# Reading a minibinder's interface with a GIY-YIG nuclease

Let's begin with a leucine. It sits in a loop just past a strand of our target, a GIY-YIG nuclease family protein from Pseudomonadota, and two helices of our 70-residue minibinder meet around it.

The target: MSARIVELSRVAAAKAAISPEEEALQEPSVQQFQFWTGASGQRYVHSVFSLIGCPELPKAVYLLVRRDQHDRRTVLRVGRTRHDAESLNLAEIRHRGAQLGANEVHVHFLAKSERERRRIELDLRAAHFPELSVERKSFMRH

The starting binder: QKEKKKKKEEEDQKYYEEEMKKFSPAMARRIRQMIRLQRKYERRQVLTPAEAAELDALDAEEAAEEAAAQ

Predicted structure:
């Protein structure tokens, strides 16, 4: 028997002083978060919601995603919420998500301005939908 | 380089602390976790591959030590 067992008992007692809310905040769950990479190579953390369970959202960047039975995620649309009314943002997302067959919404909340949200939206859109790049090009007619 | 990155993180933290007052407690917790994950990614990006591997090895040793202590 070593002194290390006694020290671990003291660590366990210290952890018991942590409130349930603090303990939940200390529990990292990458299962509820997803990084997506823009065309710039920059990665942006997103909070993952089911389409049905998505809350009302402030202005943010979002992806409409289809997750299949093998946990493969396909990006169907990149957008950003633009309304001050968070219920309108959610209504638009649910409507568009249903149209596209999305079952998840991935949201990046960390952009601090509309300029930054647009930059991130365009970076992600260029990565997933390169024919819709930021710079307009003349399209050839069929 | 490091001083500018640290100052930006401090300014961002002040911004997010004010923004989190506008959210429900559940949403604020989620945003704090997102900030933590984003910062961890950004800090790791400035490490050499050797430094990143050493950090991963240290994290693995800590996880194994905690599992053995159960």
């Amino acid at each position: 028997m070593s002194a290390r067992i006694v020290e671990l008992s003291r660590v366990a007692a210290a952890k018991a002083a942590i409130s349930p809310e603090e303990e939940a905040l200390q529990e990292p769950s990458v299962q509820q978060f997803q990084f997506w990479t823009g065309a710039s190579g920059q990665r942006y953390v997103h909070s993952v919601f089911s389409l049905i369970g998505c809350p009302e959202l402030p202005k943010a960047v979002y992806l409409l995603v289809r997750r299949d039975q093998h946990d493969r995620r396909t990006v169907l649309r990149v957008g950003r919420t633009r309304h001050d009314a968070e219920s309108l943002n959610l209504a638009e997302i649910r409507h568009r998500g249903a149209q596209l067959g999305a079952n998840e919404v991935h949201v990046h909340f960390l952009a601090k301005s509309e300029r930054e949200r647009r930059r991130i939206e365009l970076d992600l859109r260029a990565a997933h939908f390169p024919e819709l790049s930021v710079e307009r090009k003349s399209f050839m007619r069929h | 380089q490091k001083e500018k990155k640290k100052k930006k993180e401090e300014e961002d933290q002040k911004y997010y602390e004010e923004e989190m007052k506008k959210f429900s407690p559940a949403m604020a917790r989620r945003i704090r976790q997102m900030i933590r994950l984003q910062r961890k990614y950004e800090r790791r990006q400035v490490l050499t591959p050797a430094e990143a591997a050493e950090l991963d090895a240290l994290d693995a040793e800590e996880a194994a030590e905690e599992a053995a202590a159960q």

Every structure here is predicted, and every effect rests on a computed assessment of the interface, with nothing measured.

That leucine is the target's L110. The binder's second helix lies against it and across strands bearing target F33, F35 and V45, while the first helix reaches L110 and neighbouring K112. All mutations are in the binder. Each mutant is built on, and compared with, the incumbent: the best design so far.

## M to L at position 27, M to R at position 34

Think of this pair as a predicted downgrade to binding. In helix 2, M27 rests against target F49, P55 and F109, and M34 nestles among target F33, V45, L110 and their neighbours. The mutant docks differently: L27 finds no lasting partner and R34 only grazes target L110. Arginine's charge plausibly suits this greasy patch poorly.

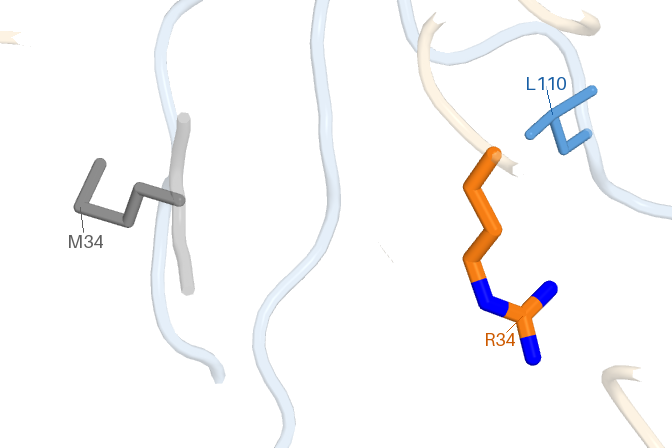
M to R at position 34, with the old side chain gray, the new one orange and target L110 blue. Here and below, any dashes link polar atoms that lie close in one sampled model; the text goes by what most predictions agree on, which may be fewer bonds.

## F to V at position 23, Q to I at position 33

I flag this mutant as probably far looser than the incumbent, by prediction. F23, in a binder loop, leans on target P58, and Q33, in helix 2, on target F33. Aromatic rings stack well on proline, so valine may sacrifice that fit, but the mutant cannot be placed reliably.

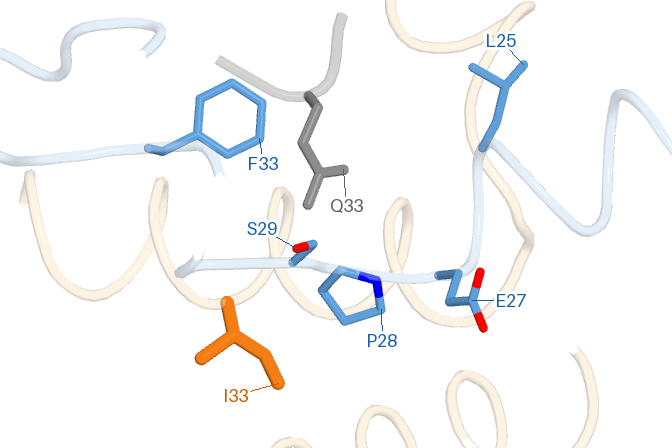
Q to I at position 33, near target P28, S29 and F33.

## I to S at position 35, Y to F at position 41

The predicted outcome here is a large loss of affinity. In helix 2, I35 presses against target L110, which small, polar serine hardly reaches. F41 keeps tyrosine's contacts with target F35 and R43. The binder shifts, and its D12 loses a salt bridge to target K112. I suspect the serine, though neither mutation is tested alone.

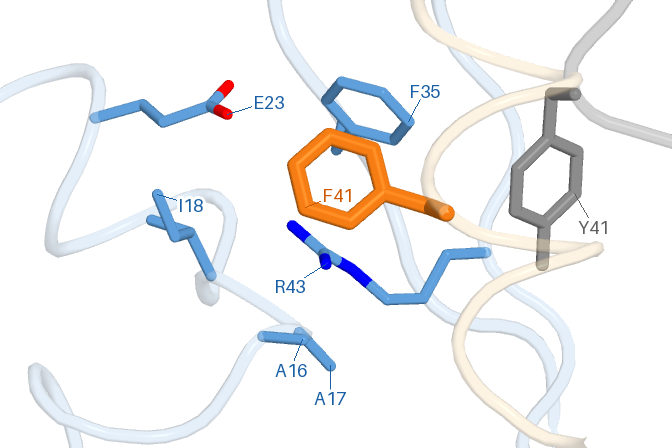
Y to F at position 41, with target F35 and R43.

## Y to E at position 16, Q to L at position 33

This pair versus the incumbent: a large advantage to the incumbent in modelled binding. Y16, in helix 1, lies against target L110 and K112 and hydrogen-bonds to the L110 backbone. No dependable pose emerges for the mutant; glutamate presumably cannot replace the ring's broad surface.

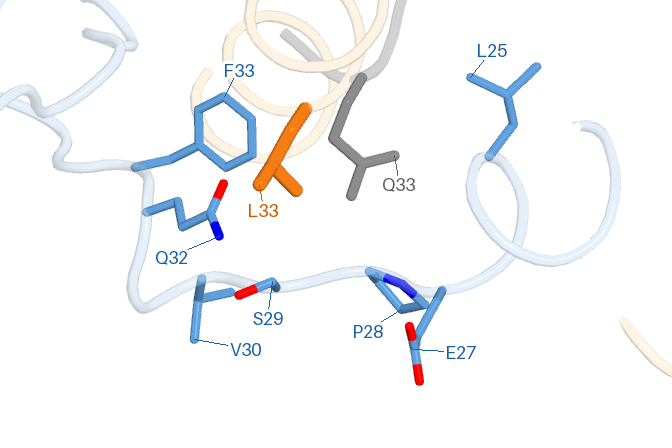
Q to L at position 33, near target Q32 and F33.

## R to H at position 29, L to Y at position 37

Think of these helix 2 mutations as a steep downgrade to predicted binding. R29 merely brushes target E21, whereas L37 fits among target F33, F35 and V45. Tyrosine may be too bulky there, although the mutant's placement is uncertain.

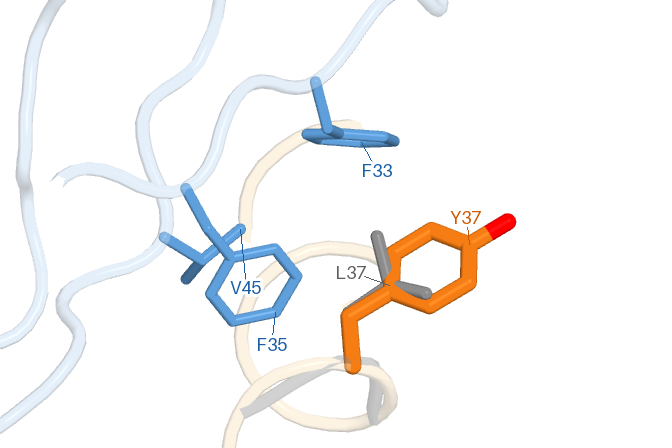
L to Y at position 37, among target F33, F35 and V45.

## Y to L at position 16, E to D at position 65

This one I flag as likely far looser in the prediction, with no trustworthy pose. E65, in helix 3, has no stable target contact, so suspicion falls on position 16. Being hydrophobic is apparently not enough beside target L110 and K112.

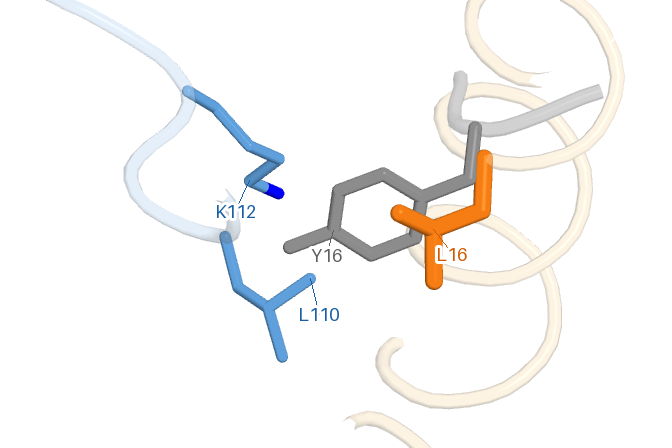
Y to L at position 16, beside target L110 and K112.

## K to E at position 8, Q to M at position 38

For this pair, the prediction is a large loss of affinity. K8, in helix 1, sits near target K112, so reversing its charge looks helpful. But Q38, in helix 2, hydrogen-bonds to the backbone of target R43 and V45, and methionine lacks its amide. That may be the greater cost, though the pose is unresolved.

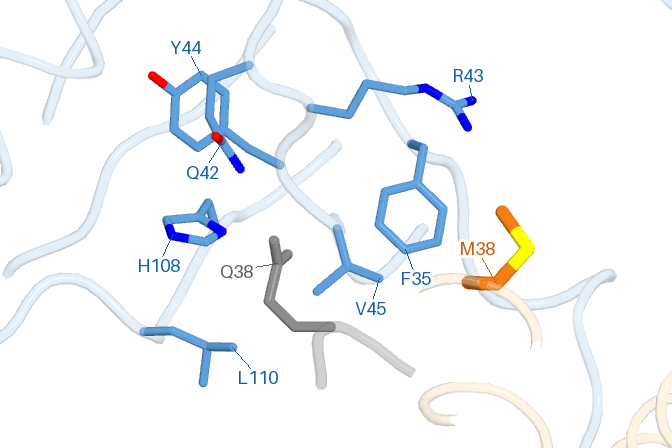
Q to M at position 38, with target R43, V45 and L110.

## K to L at position 14, Q to K at position 33

Set this mutant against the incumbent, and predicted binding favors the incumbent. Position 14, in helix 1, holds no steady contact with either side chain. K33 gives up glutamine's contact with target F33, a possible cause, and the binder sits differently.

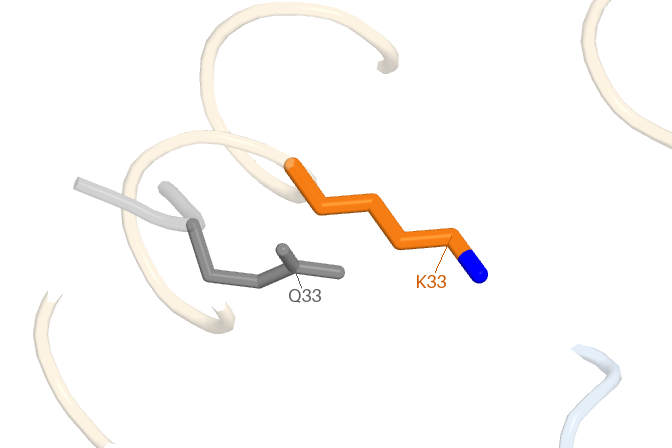
Q to K at position 33, with no target residue near enough to draw.

## Y to D at position 16, E to N at position 42

Consider this pair a major downgrade to computed binding. E42, in helix 2, has no regular target partner. Short, charged aspartate seems a poor substitute for the ring against target L110, but we have no reliable structure to check.

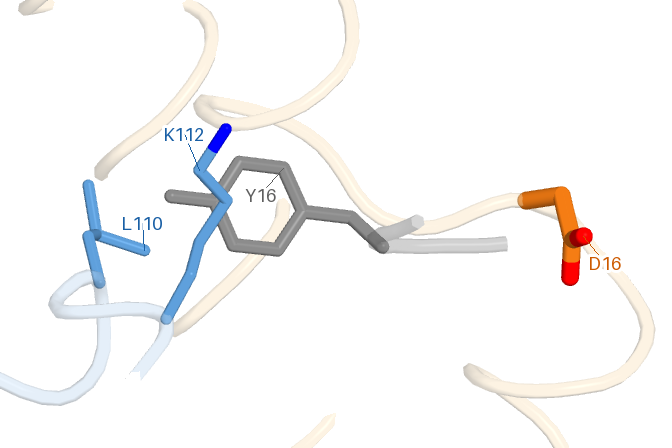
Y to D at position 16, beside target L110 and K112.

## F to I at position 23, Q to V at position 33

Flag this pair as expected to bind far more loosely. Branched aliphatic side chains replace the ring on target P58 and the amide on target F33. With the docking uncertain, either change could be responsible.

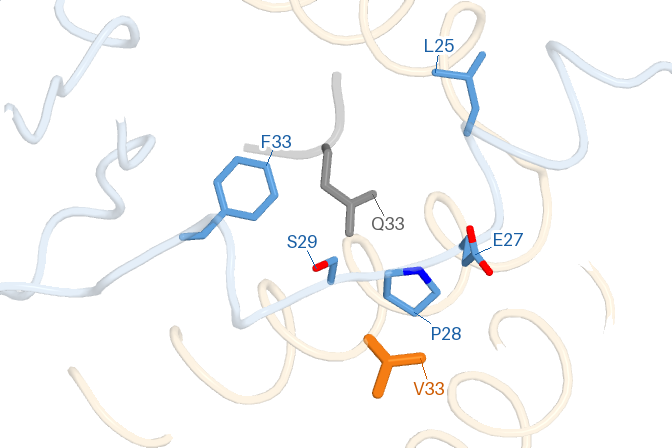
Q to V at position 33, near target P28, S29 and F33.

## L to A at position 37, L to E at position 55

The computed outcome is a sharp loss of affinity, without a convincing pose. L55, in helix 3, has no lasting target contact, though a charge there could disturb the binder's fold. Alanine probably underfills the space leucine occupies among target F33, F35 and V45.

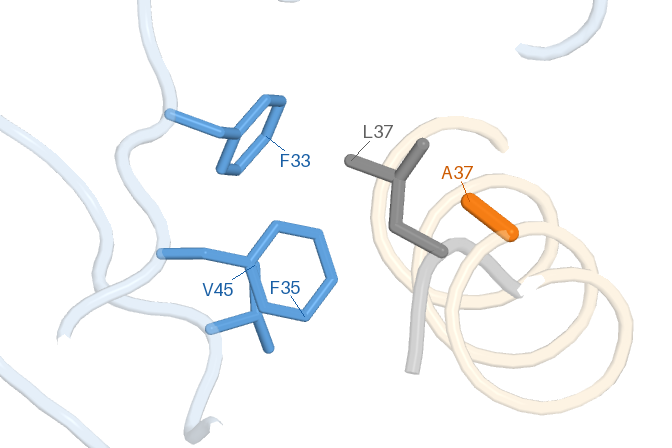
L to A at position 37, among target F33, F35 and V45.

## Y to G at position 15, Y to I at position 16

Mutant versus incumbent in predicted binding: the incumbent, by a wide margin. Y15 lies along target K112 and hydrogen-bonds to its backbone. Helix 1 now loses both rings facing that loop, and glycine may also loosen the helix. Where this mutant sits is unclear.

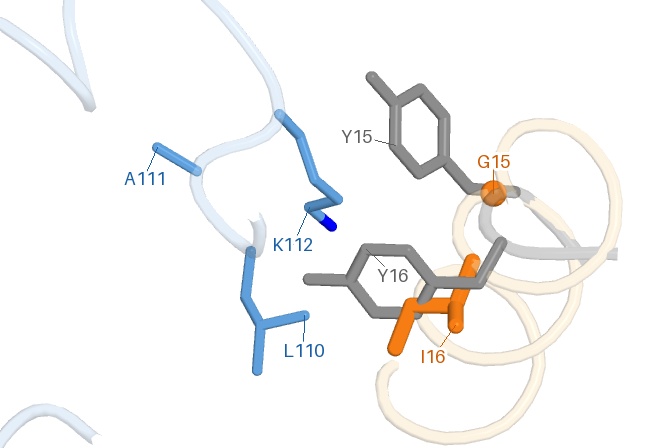
Y to G at position 15 and Y to I at position 16, with target L110, A111 and K112.

## Q to N at position 33, Q to I at position 38

I flag these mutations as probably far looser in modelled binding, with no settled pose. Asparagine shortens the reach toward target F33, and isoleucine cannot make glutamine's hydrogen bonds to the backbone of target R43 and V45. Both may matter.

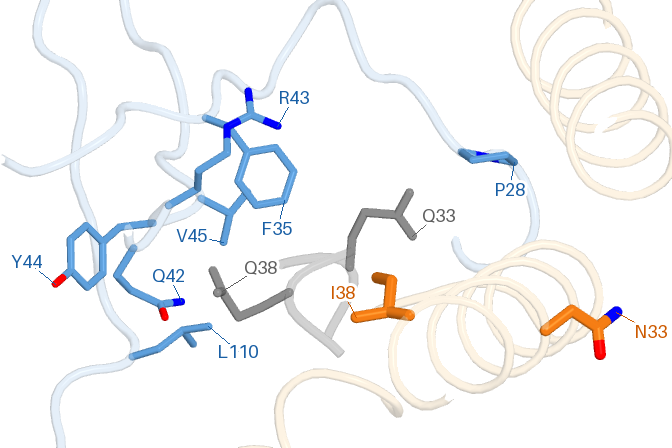
Q to N at position 33 and Q to I at position 38, with target P28, R43, V45 and L110.

## I to M at position 31, I to V at position 35

Think of this helix 2 pair as a predicted upgrade to binding. I31 touches target F109, while flexible M31 reaches target L110 too, and smaller V35 keeps its L110 contact. Binder F23 also gains target F109, although some contacts go, including binder Y15's backbone hydrogen bond. The pair may fit the loop more snugly, and both mutations carry forward.

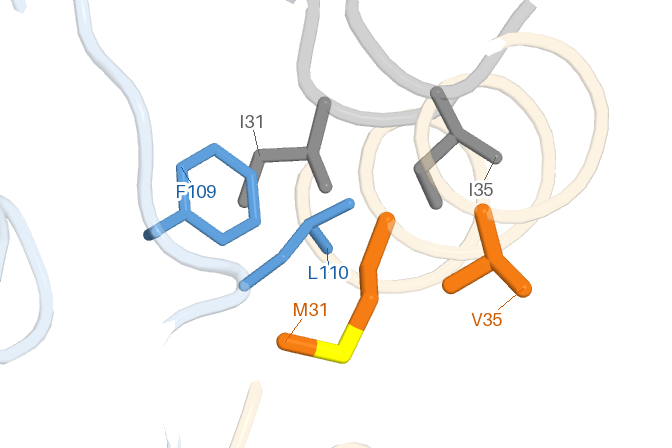
I to M at position 31 and I to V at position 35, against target F109 and L110.

## F to V at position 23, Y to Q at position 41

The predicted result is a heavy loss of affinity. In the new incumbent, F23 meets target P58 and F109, while Y41 rests on target F35 and R43 and hydrogen-bonds to the latter's backbone. Removing both rings may unfasten both ends of the patch; the mutant has no credible placement.

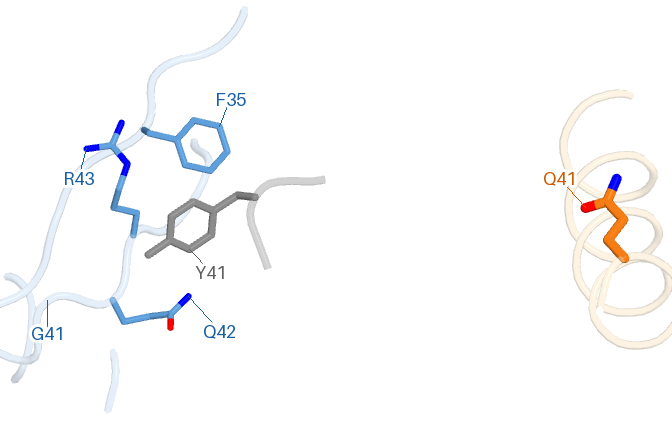
Y to Q at position 41, near target F35, Q42 and R43.

## K to F at position 2, Y to W at position 16

This pair versus the incumbent: advantage to the mutant in predicted binding, so both mutations stay. Position 2, in helix 1, has no steady partner before or after. W16 gives up tyrosine's hydrogen bond but spans target K112 as well as L110. Elsewhere, binder M27 regains target P55, while binder F23 and M31 ease off target F109. The larger ring is the likelier cause, though it is not isolated.

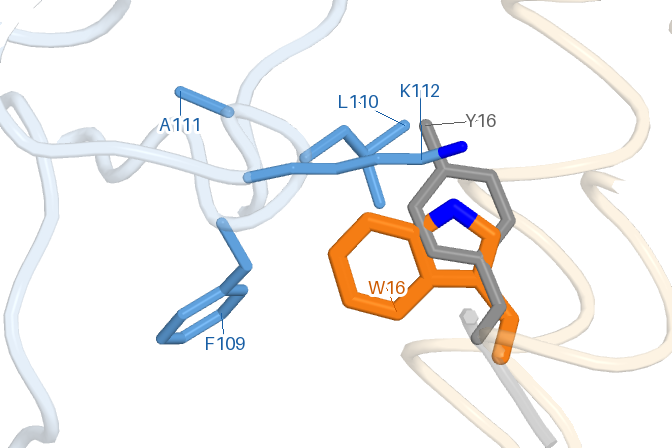
Y to W at position 16, beside target F109, L110, A111 and K112.

## M to I at position 31, Q to K at position 45

Think of these helix 2 mutations as an expected downgrade to binding, so neither is kept. M31 by now only skims target F109, and I31 skims target F109 and L110. K45 adds a hydrogen bond to target Q42, where glutamine has no stable contact. The contacts do not explain this result.

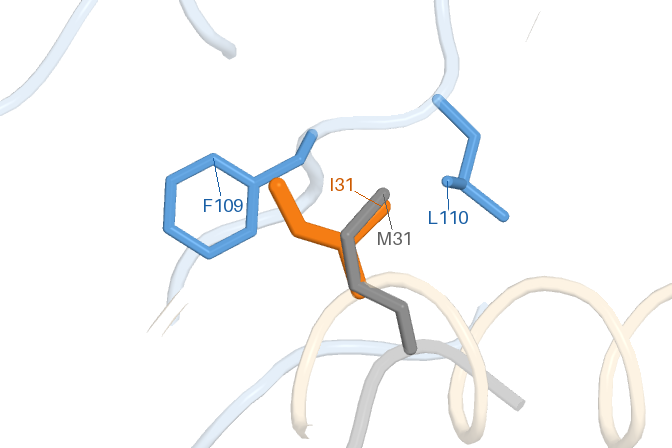
M to I at position 31, near target F109 and L110.

## What this target wants

The best design carries K to F at position 2, Y to W at position 16, I to M at position 31 and I to V at position 35. Its interface is modelled with confidence, and its predicted binding is far better than the start's.

Its sequence: QFEKKKKKEEEDQKYWEEEMKKFSPAMARRMRQMVRLQRKYERRQVLTPAEAAELDALDAEEAAEEAAAQ

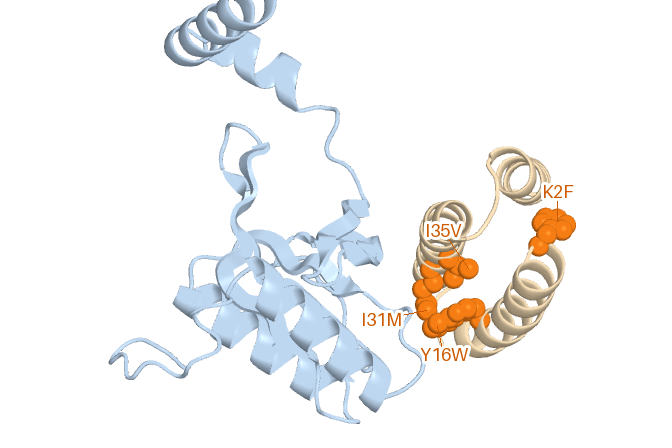
The final complex, with the target pale blue, the binder pale orange and side chains that differ from the start as orange spheres.

Because the mutations come in pairs, lessons about single positions are inferences. The predictions favor surrounding target L110 with a large aromatic at binder position 16, methionine at 34 and a compact hydrophobic residue at 35, alongside methionines at 27 and 31. Next door, binder Y15 and D12 hold target K112 with a ring and a salt bridge.

Along the target's strands, they favor leucine at binder position 37, glutamine at 38 for backbone hydrogen bonds, and glutamine at 33. Binder R30, never varied, hydrogen-bonds to target S47, and aromatics at 23 and 41 flank the patch.

They disfavor removing the rings at 16 and 23, putting a charge at 34 or serine at 35, making 37 much larger or smaller, and trading the amide at 38 for a hydrophobic side chain.